The target was the PH domain of SecG, an ankyrin repeat, PH and SEC7 domain protein from Dictyostelium discoideum: HVEKKGWLTKQGGRIKTWKKRWFILTANCLLYYKTPQDHEPCGIIPLENVVVTIDPQKKFCFMLHSSQEQMKACKLNSDGTLVQANHAAYFIAAANMAEMDSWVQSIKSNIH

The starting binder was an antibody Fv, numbered here sequentially along each chain: VH: QVQLQESGPGLVAPSQSLSITCTVSGFSLTKYSVNWVRQPPGKGLEWLGMIFFFGMESYNSALKSRLSISKDNSKSQVFLKMNSLHTDDTARYYCARVGLGAFDYWGQGTTLTVSS VL: DIVLTQSPASLSASVGETVTITCRASGNIGNRLAWYQQKQGKSPQLLVYSASKLFDGVPSRFSGSGSGTQYSLKINSLQPEDFGSYYCQHKRVFSTTFGGGTKLEIK

Here is the predicted structure of the unmutated complex.
Amino acid sequence: HVEKKGWLTKQGGRIKTWKKRWFILTANCLLYYKTPQDHEPCGIIPLENVVVTIDPQKKFCFMLHSSQEQMKACKLNSDGTLVQANHAAYFIAAANMAEMDSWVQSIKSNIH
Amino acid sequence: QVQLQESGPGLVAPSQSLSITCTVSGFSLTKYSVNWVRQPPGKGLEWLGMIFFFGMESYNSALKSRLSISKDNSKSQVFLKMNSLHTDDTARYYCARVGLGAFDYWGQGTTLTVSS
Amino acid sequence: DIVLTQSPASLSASVGETVTITCRASGNIGNRLAWYQQKQGKSPQLLVYSASKLFDGVPSRFSGSGSGTQYSLKINSLQPEDFGSYYCQHKRVFSTTFGGGTKLEIK
Repeated sequence: HVEKKGWLTKQGGRIKTWKKRWFILTANCLLYYKTPQDHEPCGIIPLENVVVTIDPQKKFCFMLHSSQEQMKACKLNSDGTLVQANHAAYFIAAANMAEMDSWVQSIKSNIH
Repeated sequence: QVQLQESGPGLVAPSQSLSITCTVSGFSLTKYSVNWVRQPPGKGLEWLGMIFFFGMESYNSALKSRLSISKDNSKSQVFLKMNSLHTDDTARYYCARVGLGAFDYWGQGTTLTVSS
Repeated sequence: DIVLTQSPASLSASVGETVTITCRASGNIGNRLAWYQQKQGKSPQLLVYSASKLFDGVPSRFSGSGSGTQYSLKINSLQPEDFGSYYCQHKRVFSTTFGGGTKLEIK
């Protein structure tokens, strides 16, 4: 069940460059892909214990982090296994303010 | 020791629902994903669906409308429900853990017979 | 979706022989292929993962190989306990498919 989908820009974990990703919001997870046609996600961000914070210092940017010690996020390894991601937080930017607000509201409504 | 064990009703009438429990030990359901597989008598293996360690589910598209998988992490149990049973659903039902990109440990399986 | 085709469907061989079972994928699956042994009346057991890596405790007479769309399981010096059925498997994040199986009977 897809709650919301669309292109967003995400900051990389190890190398802090910004990458365009196709995001899909489900009832309890945020998935991101290189393209909408890909069969396998680049990563998965479970929404349990996630806090969404708007970044006032960067245009149309919001941050996802854990209210606990660590994000439960995972990424797809080259051998096809899901491994725990090493991101402390996820910085994600939309194309405009309306789009950012829409994504933030949708994500918050699926946190629990 | 990693163990999985299925338990179910054995015999169910057509049109009714199946409920099978997979009880696990030796690992945490918050760290490992679990899959359900069935095998009709004398036939091959058919994947039914899975539940990820983080709680998301995925199903065999041909069966998705009739399947529901859930879990209780604190009880170390995974549940399979299947509605609208018919005789073709007669099979041995297994749960299996994901490890190494494969199913590294399997339960013994439990047999379901769908008959009047 | 990926379809896995195993051949042969059944095979008879004598103790001490070397046998090879094949699994063909309908598209490139990389090295994301596993092999399972299922003895009569028992659950499947993992033999090989990632196409060629042997699971712990599996005898070294078993080996997996292949790439792209063509994969094989080889059993050297067949033992009486090796009879049963063998299945290949391709796993994606959200789905899994099995081959149709190969029944190995000891002459």

The site combined strand residues, including the target's Cys29, Leu31, Ile44, Pro46, Cys74 and Leu82, with loops carrying the acidic Glu40 and Asp79. Heavy CDR-H2 lay against the strands, while light CDR-L1 and CDR-L3 reached the loops. Every structure and binding outcome below was computed, not measured.

The first round tried heavy F52Y+F53I. Heavy Phe52 had rested on the target's Leu82, and heavy Phe53 on its Cys74. The change sharply decreased predicted affinity. No reliable binding pose emerged. An added hydroxyl or a lost ring could have disturbed these nonpolar contacts, but the pair left the cause unresolved.

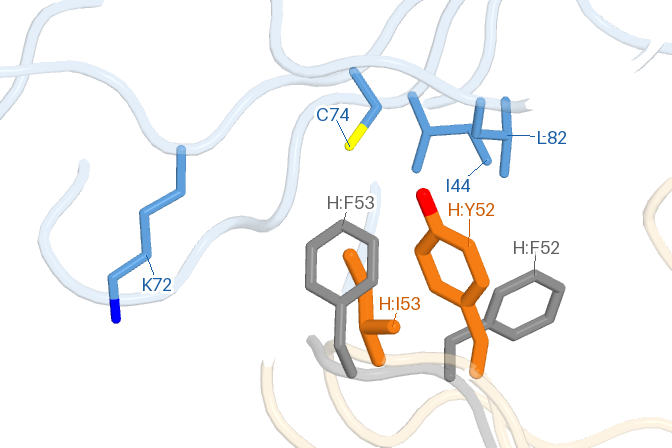
Heavy F52Y+F53I near the target's Cys74 and Leu82, with old side chains in gray, new ones in orange and target residues in blue. Here and below, any dashes link polar atoms that lie close in one sampled model; only those that persist from model to model count as bonds in the text.

Round two made heavy F54L, replacing a ring that spanned the target's Cys29, Ile44 and Pro46. Introducing it greatly decreased predicted affinity. The complex could not be modelled with confidence. Leucine is also hydrophobic, but probably lacked the breadth to cover all three residues.

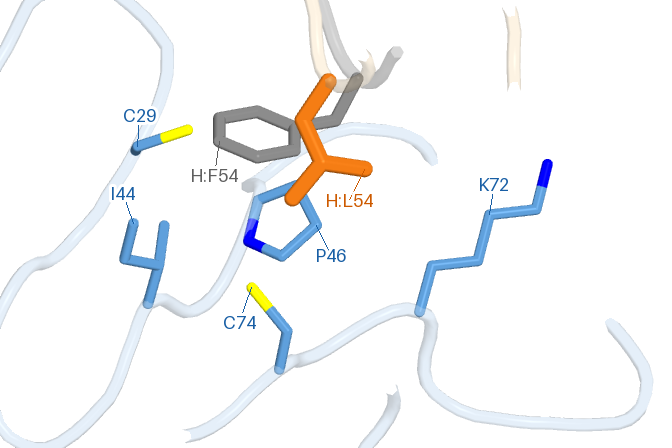
Heavy F54L with the target's Cys29, Ile44 and Pro46.

Next came heavy G55L+M56R. Heavy Gly55 had only grazed the target's Asn28, while heavy Met56 lay against Cys29. With this variant, the binder was predicted to bind about as before, and the baseline stayed.

Leu55 settled on the target's Ile44 and Pro46, whereas Arg56 merely brushed Asn28. Heavy Phe54 traded the target's Cys29 and Ile44 for Lys72, light Phe94 reached Ile44, and heavy Gly101 formed a backbone hydrogen bond to Thr81. The gains and losses apparently cancelled.

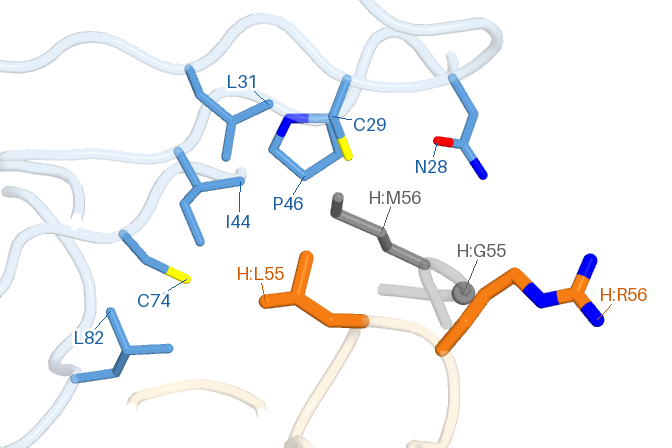
Heavy G55L+M56R with the target's Asn28, Cys29, Ile44 and Pro46.

Round four tested heavy F53V, at the ring that touched the target's Cys74. This binder fell far below the baseline in predicted affinity. Its placement was uncertain, perhaps because a short, branched valine could not replace a broad ring against the cysteine's sulfur.

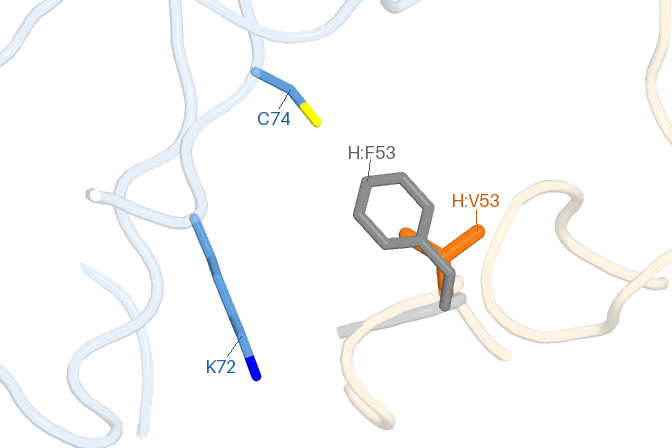
Heavy F53V beside the target's Lys72 and Cys74.

Round five combined heavy F54L+G55R, changing both the ring over the target's Cys29, Ile44 and Pro46 and the glycine near Asn28. Predicted affinity dropped steeply, and no dependable pose was found. Since F54L had done the same alone, this said little about the arginine.

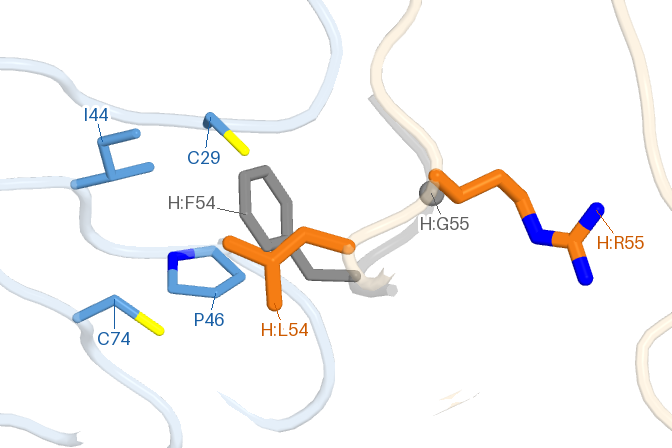
Heavy F54L+G55R near the target's Cys29, Ile44 and Pro46.

Round six moved to CDR-H3 with heavy V98T+G101A. Heavy Val98 had no consistent target contact, and heavy Gly101 only skimmed the target's Thr81. Introducing the pair increased predicted affinity, making it the new baseline.

Thr98 likewise stayed off the target, but Ala101 packed against its Gly80. Light Arg32 gained a hydrogen bond to the backbone of the target's Ser78 while losing its packing on Asp79. A methyl group plausibly suited the space beside a glycine, although an indirect contribution from Thr98 remained possible.

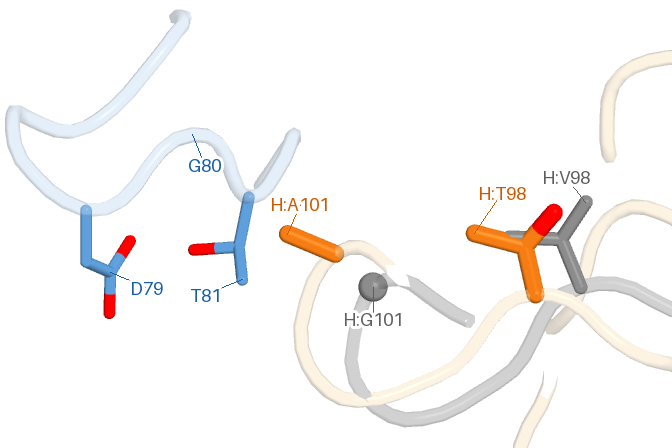
Heavy V98T+G101A by the target's Asp79, Gly80 and Thr81.

Round seven tried heavy G55R alone, where the glycine now made no lasting target contact. With this substitution, the binder was expected to hold the target more tightly, and it became the baseline. Arg55 lay against the target's Asn28 and formed a backbone hydrogen bond with it, probably adding grip at the polar rim of the site.

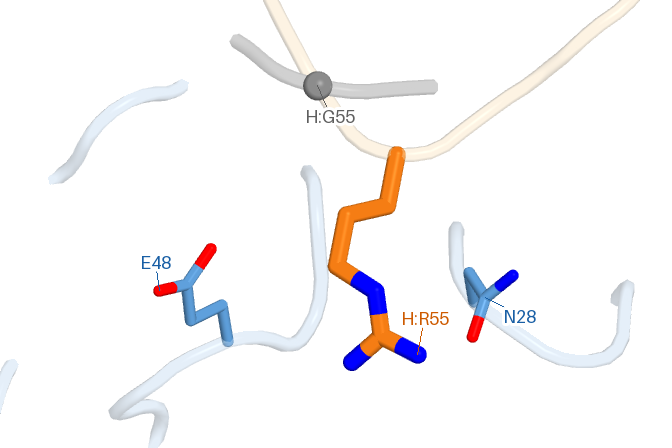
Heavy G55R with the target's Asn28 and Glu48.

Round eight paired heavy F54Y+light F94M. Heavy Phe54 still covered the target's Cys29, Ile44 and Pro46, and light Phe94 sat on its Leu31 and Pro41. This binder badly underperformed the baseline in the predictions. It had no trustworthy pose. Either a hydroxyl in a nonpolar patch or a flexible chain replacing a ring might have been responsible.

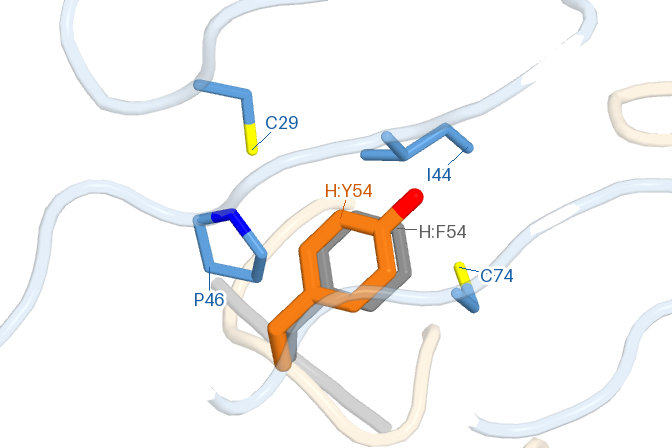
Heavy F54Y over the target's Cys29, Ile44 and Pro46.

Round nine made light V93A. The valine had packed against the target's Glu40, Pro41 and Leu76, with a backbone hydrogen bond to Glu40. The change decreased predicted affinity.

Ala93 kept both interactions with Glu40 but no longer reached Pro41 or Leu76, and heavy Ala101 came away from the target's Gly80. New contacts from heavy Phe54 to the target's Cys74 and from light Phe94 to its Ile44 did not compensate. Valine's two methyl groups seemed to matter beyond the backbone bond.

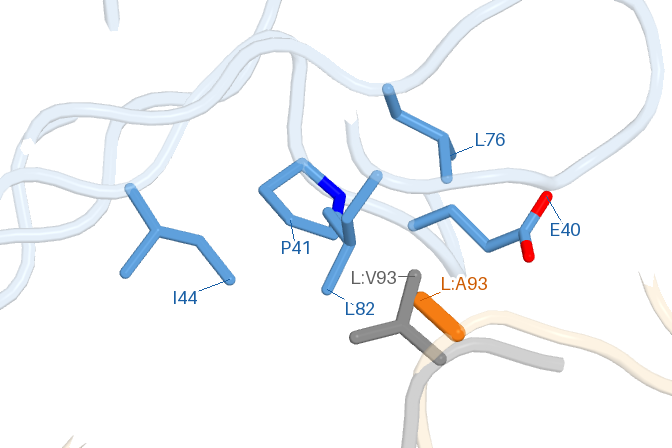
Light V93A among the target's Glu40, Pro41, Leu76 and Leu82.

Round ten restored two glycines with heavy R55G+A101G. Heavy Arg55 had engaged the target's Asn28, and heavy Ala101 its Gly80 and Thr81. Introducing these reversions lowered predicted affinity. The glycines hardly touched Asn28 and Thr81, and light Arg32 lost its bond to the target's Ser78. Thr98 alone thus could not sustain the gains, though the two losses were not separated.

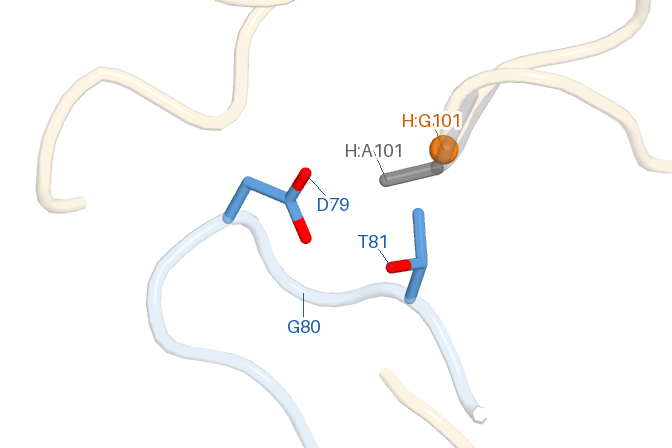
Heavy A101G next to the target's Asp79, Gly80 and Thr81.

Round eleven tested light R32L+S50N. Light Arg32 had formed a salt bridge with the target's Glu40, bonded to the Ser78 backbone and packed on Asp79 and Gly80. Light Ser50 had just grazed Asp79. With the pair in place, the binder was predicted to bind more tightly, and it took over as the baseline.

Leu32 gave up both polar interactions but kept the packing, while Asn50 hydrogen-bonded to the backbone of Asp79. Exposed salt bridges often contribute little because water competes for the charges, so a close fit to the loop may have been worth more. Neither substitution was tested alone.

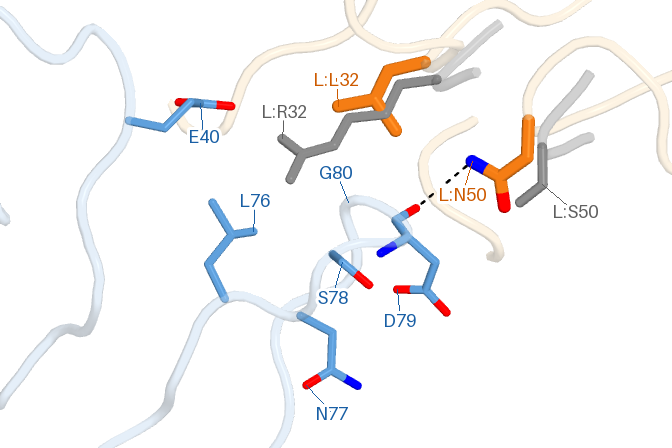
Light R32L+S50N with the target's Glu40, Ser78, Asp79 and Gly80.

Round twelve tried heavy F54H, again at the ring on the target's Cys29, Ile44 and Pro46. This binder trailed the baseline by a wide predicted margin, with no convincing pose. Histidine is aromatic but smaller and more polar. Together with the leucine result, this suggested a need for both breadth and hydrophobicity.

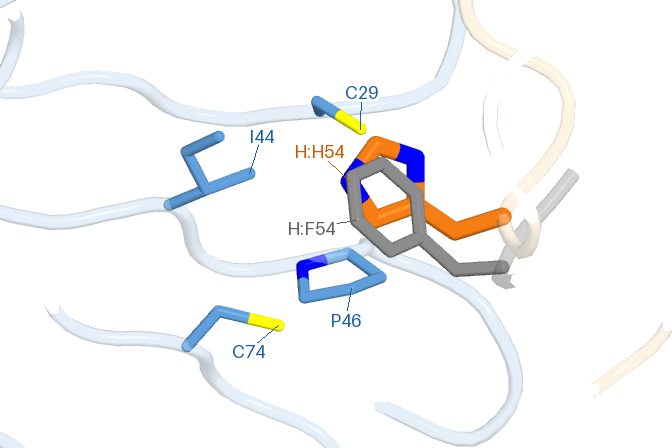
Heavy F54H with the target's Cys29, Ile44 and Pro46.

Round thirteen made heavy F52Y+light F94W, enlarging the heavy ring on the target's Leu82 and the light ring on its Leu31 and Pro41. The change greatly reduced predicted affinity and left the binding mode unresolved. Crowding was one possibility, but neither substitution could be singled out.

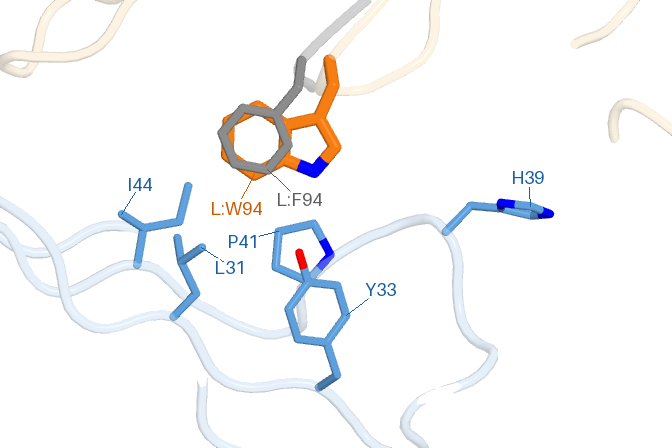
Light F94W near the target's Leu31, Tyr33 and Pro41.

Round fourteen tested heavy F53L, replacing the phenylalanine against the target's Cys74. Introducing it caused a large fall in predicted affinity. Leu53 still touched Cys74, but heavy Phe54 lost the target's Cys29, and light Leu32 lost its Asp79 and Gly80. The ring may have helped seat the whole binder in a way that aliphatic side chains could not.

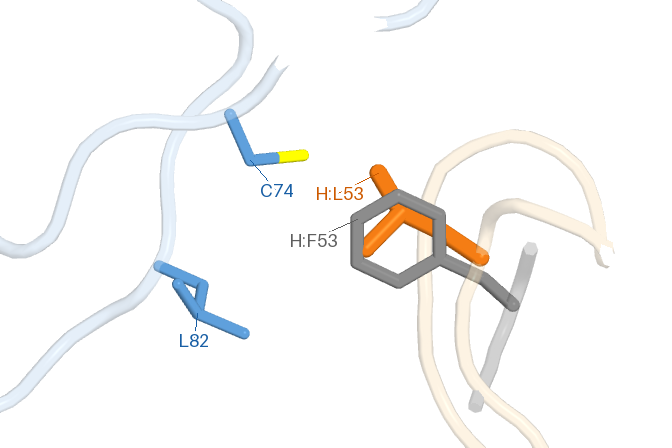
Heavy F53L with the target's Cys74 and Leu82.

Round fifteen made light L32V+N50K. Light Leu32 had packed on the target's Asp79 and Gly80, and light Asn50 had bonded to the Asp79 backbone. This variant was modelled to bind more loosely. The shorter Val32 scarcely reached the loop, while Lys50 exchanged the backbone bond for packing and a salt bridge with Asp79. The added charge pair apparently did not repay those losses.

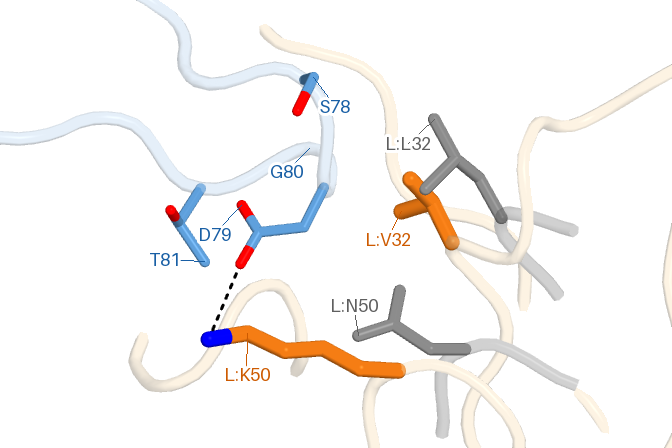
Light L32V+N50K along the target's Ser78, Asp79, Gly80 and Thr81.

The best design overall came from round eleven and carried heavy G55R+V98T+G101A and light R32L+S50N: VH: QVQLQESGPGLVAPSQSLSITCTVSGFSLTKYSVNWVRQPPGKGLEWLGMIFFFRMESYNSALKSRLSISKDNSKSQVFLKMNSLHTDDTARYYCARTGLAAFDYWGQGTTLTVSS VL: DIVLTQSPASLSASVGETVTITCRASGNIGNLLAWYQQKQGKSPQLLVYNASKLFDGVPSRFSGSGSGTQYSLKINSLQPEDFGSYYCQHKRVFSTTFGGGTKLEIK

Its interface was modelled with confidence, and its predicted binding was far stronger than at the start. Heavy Arg55's contact with the target's Asn28 was not among the final contacts, so that explanation for its benefit remained tentative.

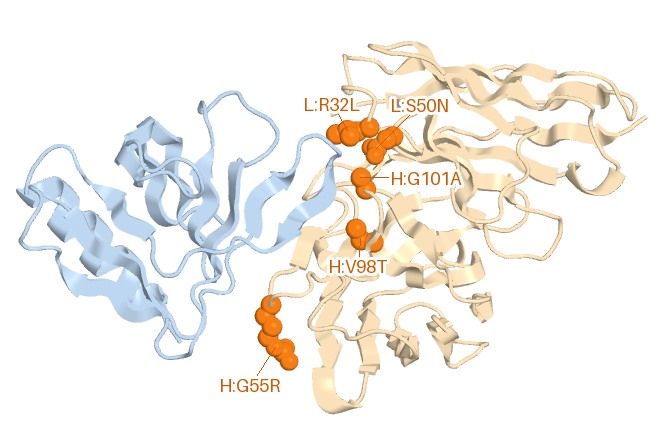
The final complex, with the target in pale blue, the binder in pale orange and side chains that differ from the start as orange spheres.

For this target, the predictions favored a core of phenylalanines: heavy Phe53 on the target's Cys74, and heavy Phe54 across its Cys29, Ile44 and Pro46. Heavy Phe52 on the target's Leu82 and light Phe94 on its Leu31 and Pro41 also looked worth keeping, though they were only changed in pairs. Light position 93 favored valine over alanine, for its reach to the target's Pro41 and Leu76.

Around that core, the predictions favored arginine at heavy 55 and a close fit to the target's Asp79–Gly80 loop, with alanine at heavy 101, leucine at light 32 and a backbone-bonding asparagine at light 50. They argued against smaller or more polar replacements for the central rings, and against trading that loop fit for a salt bridge.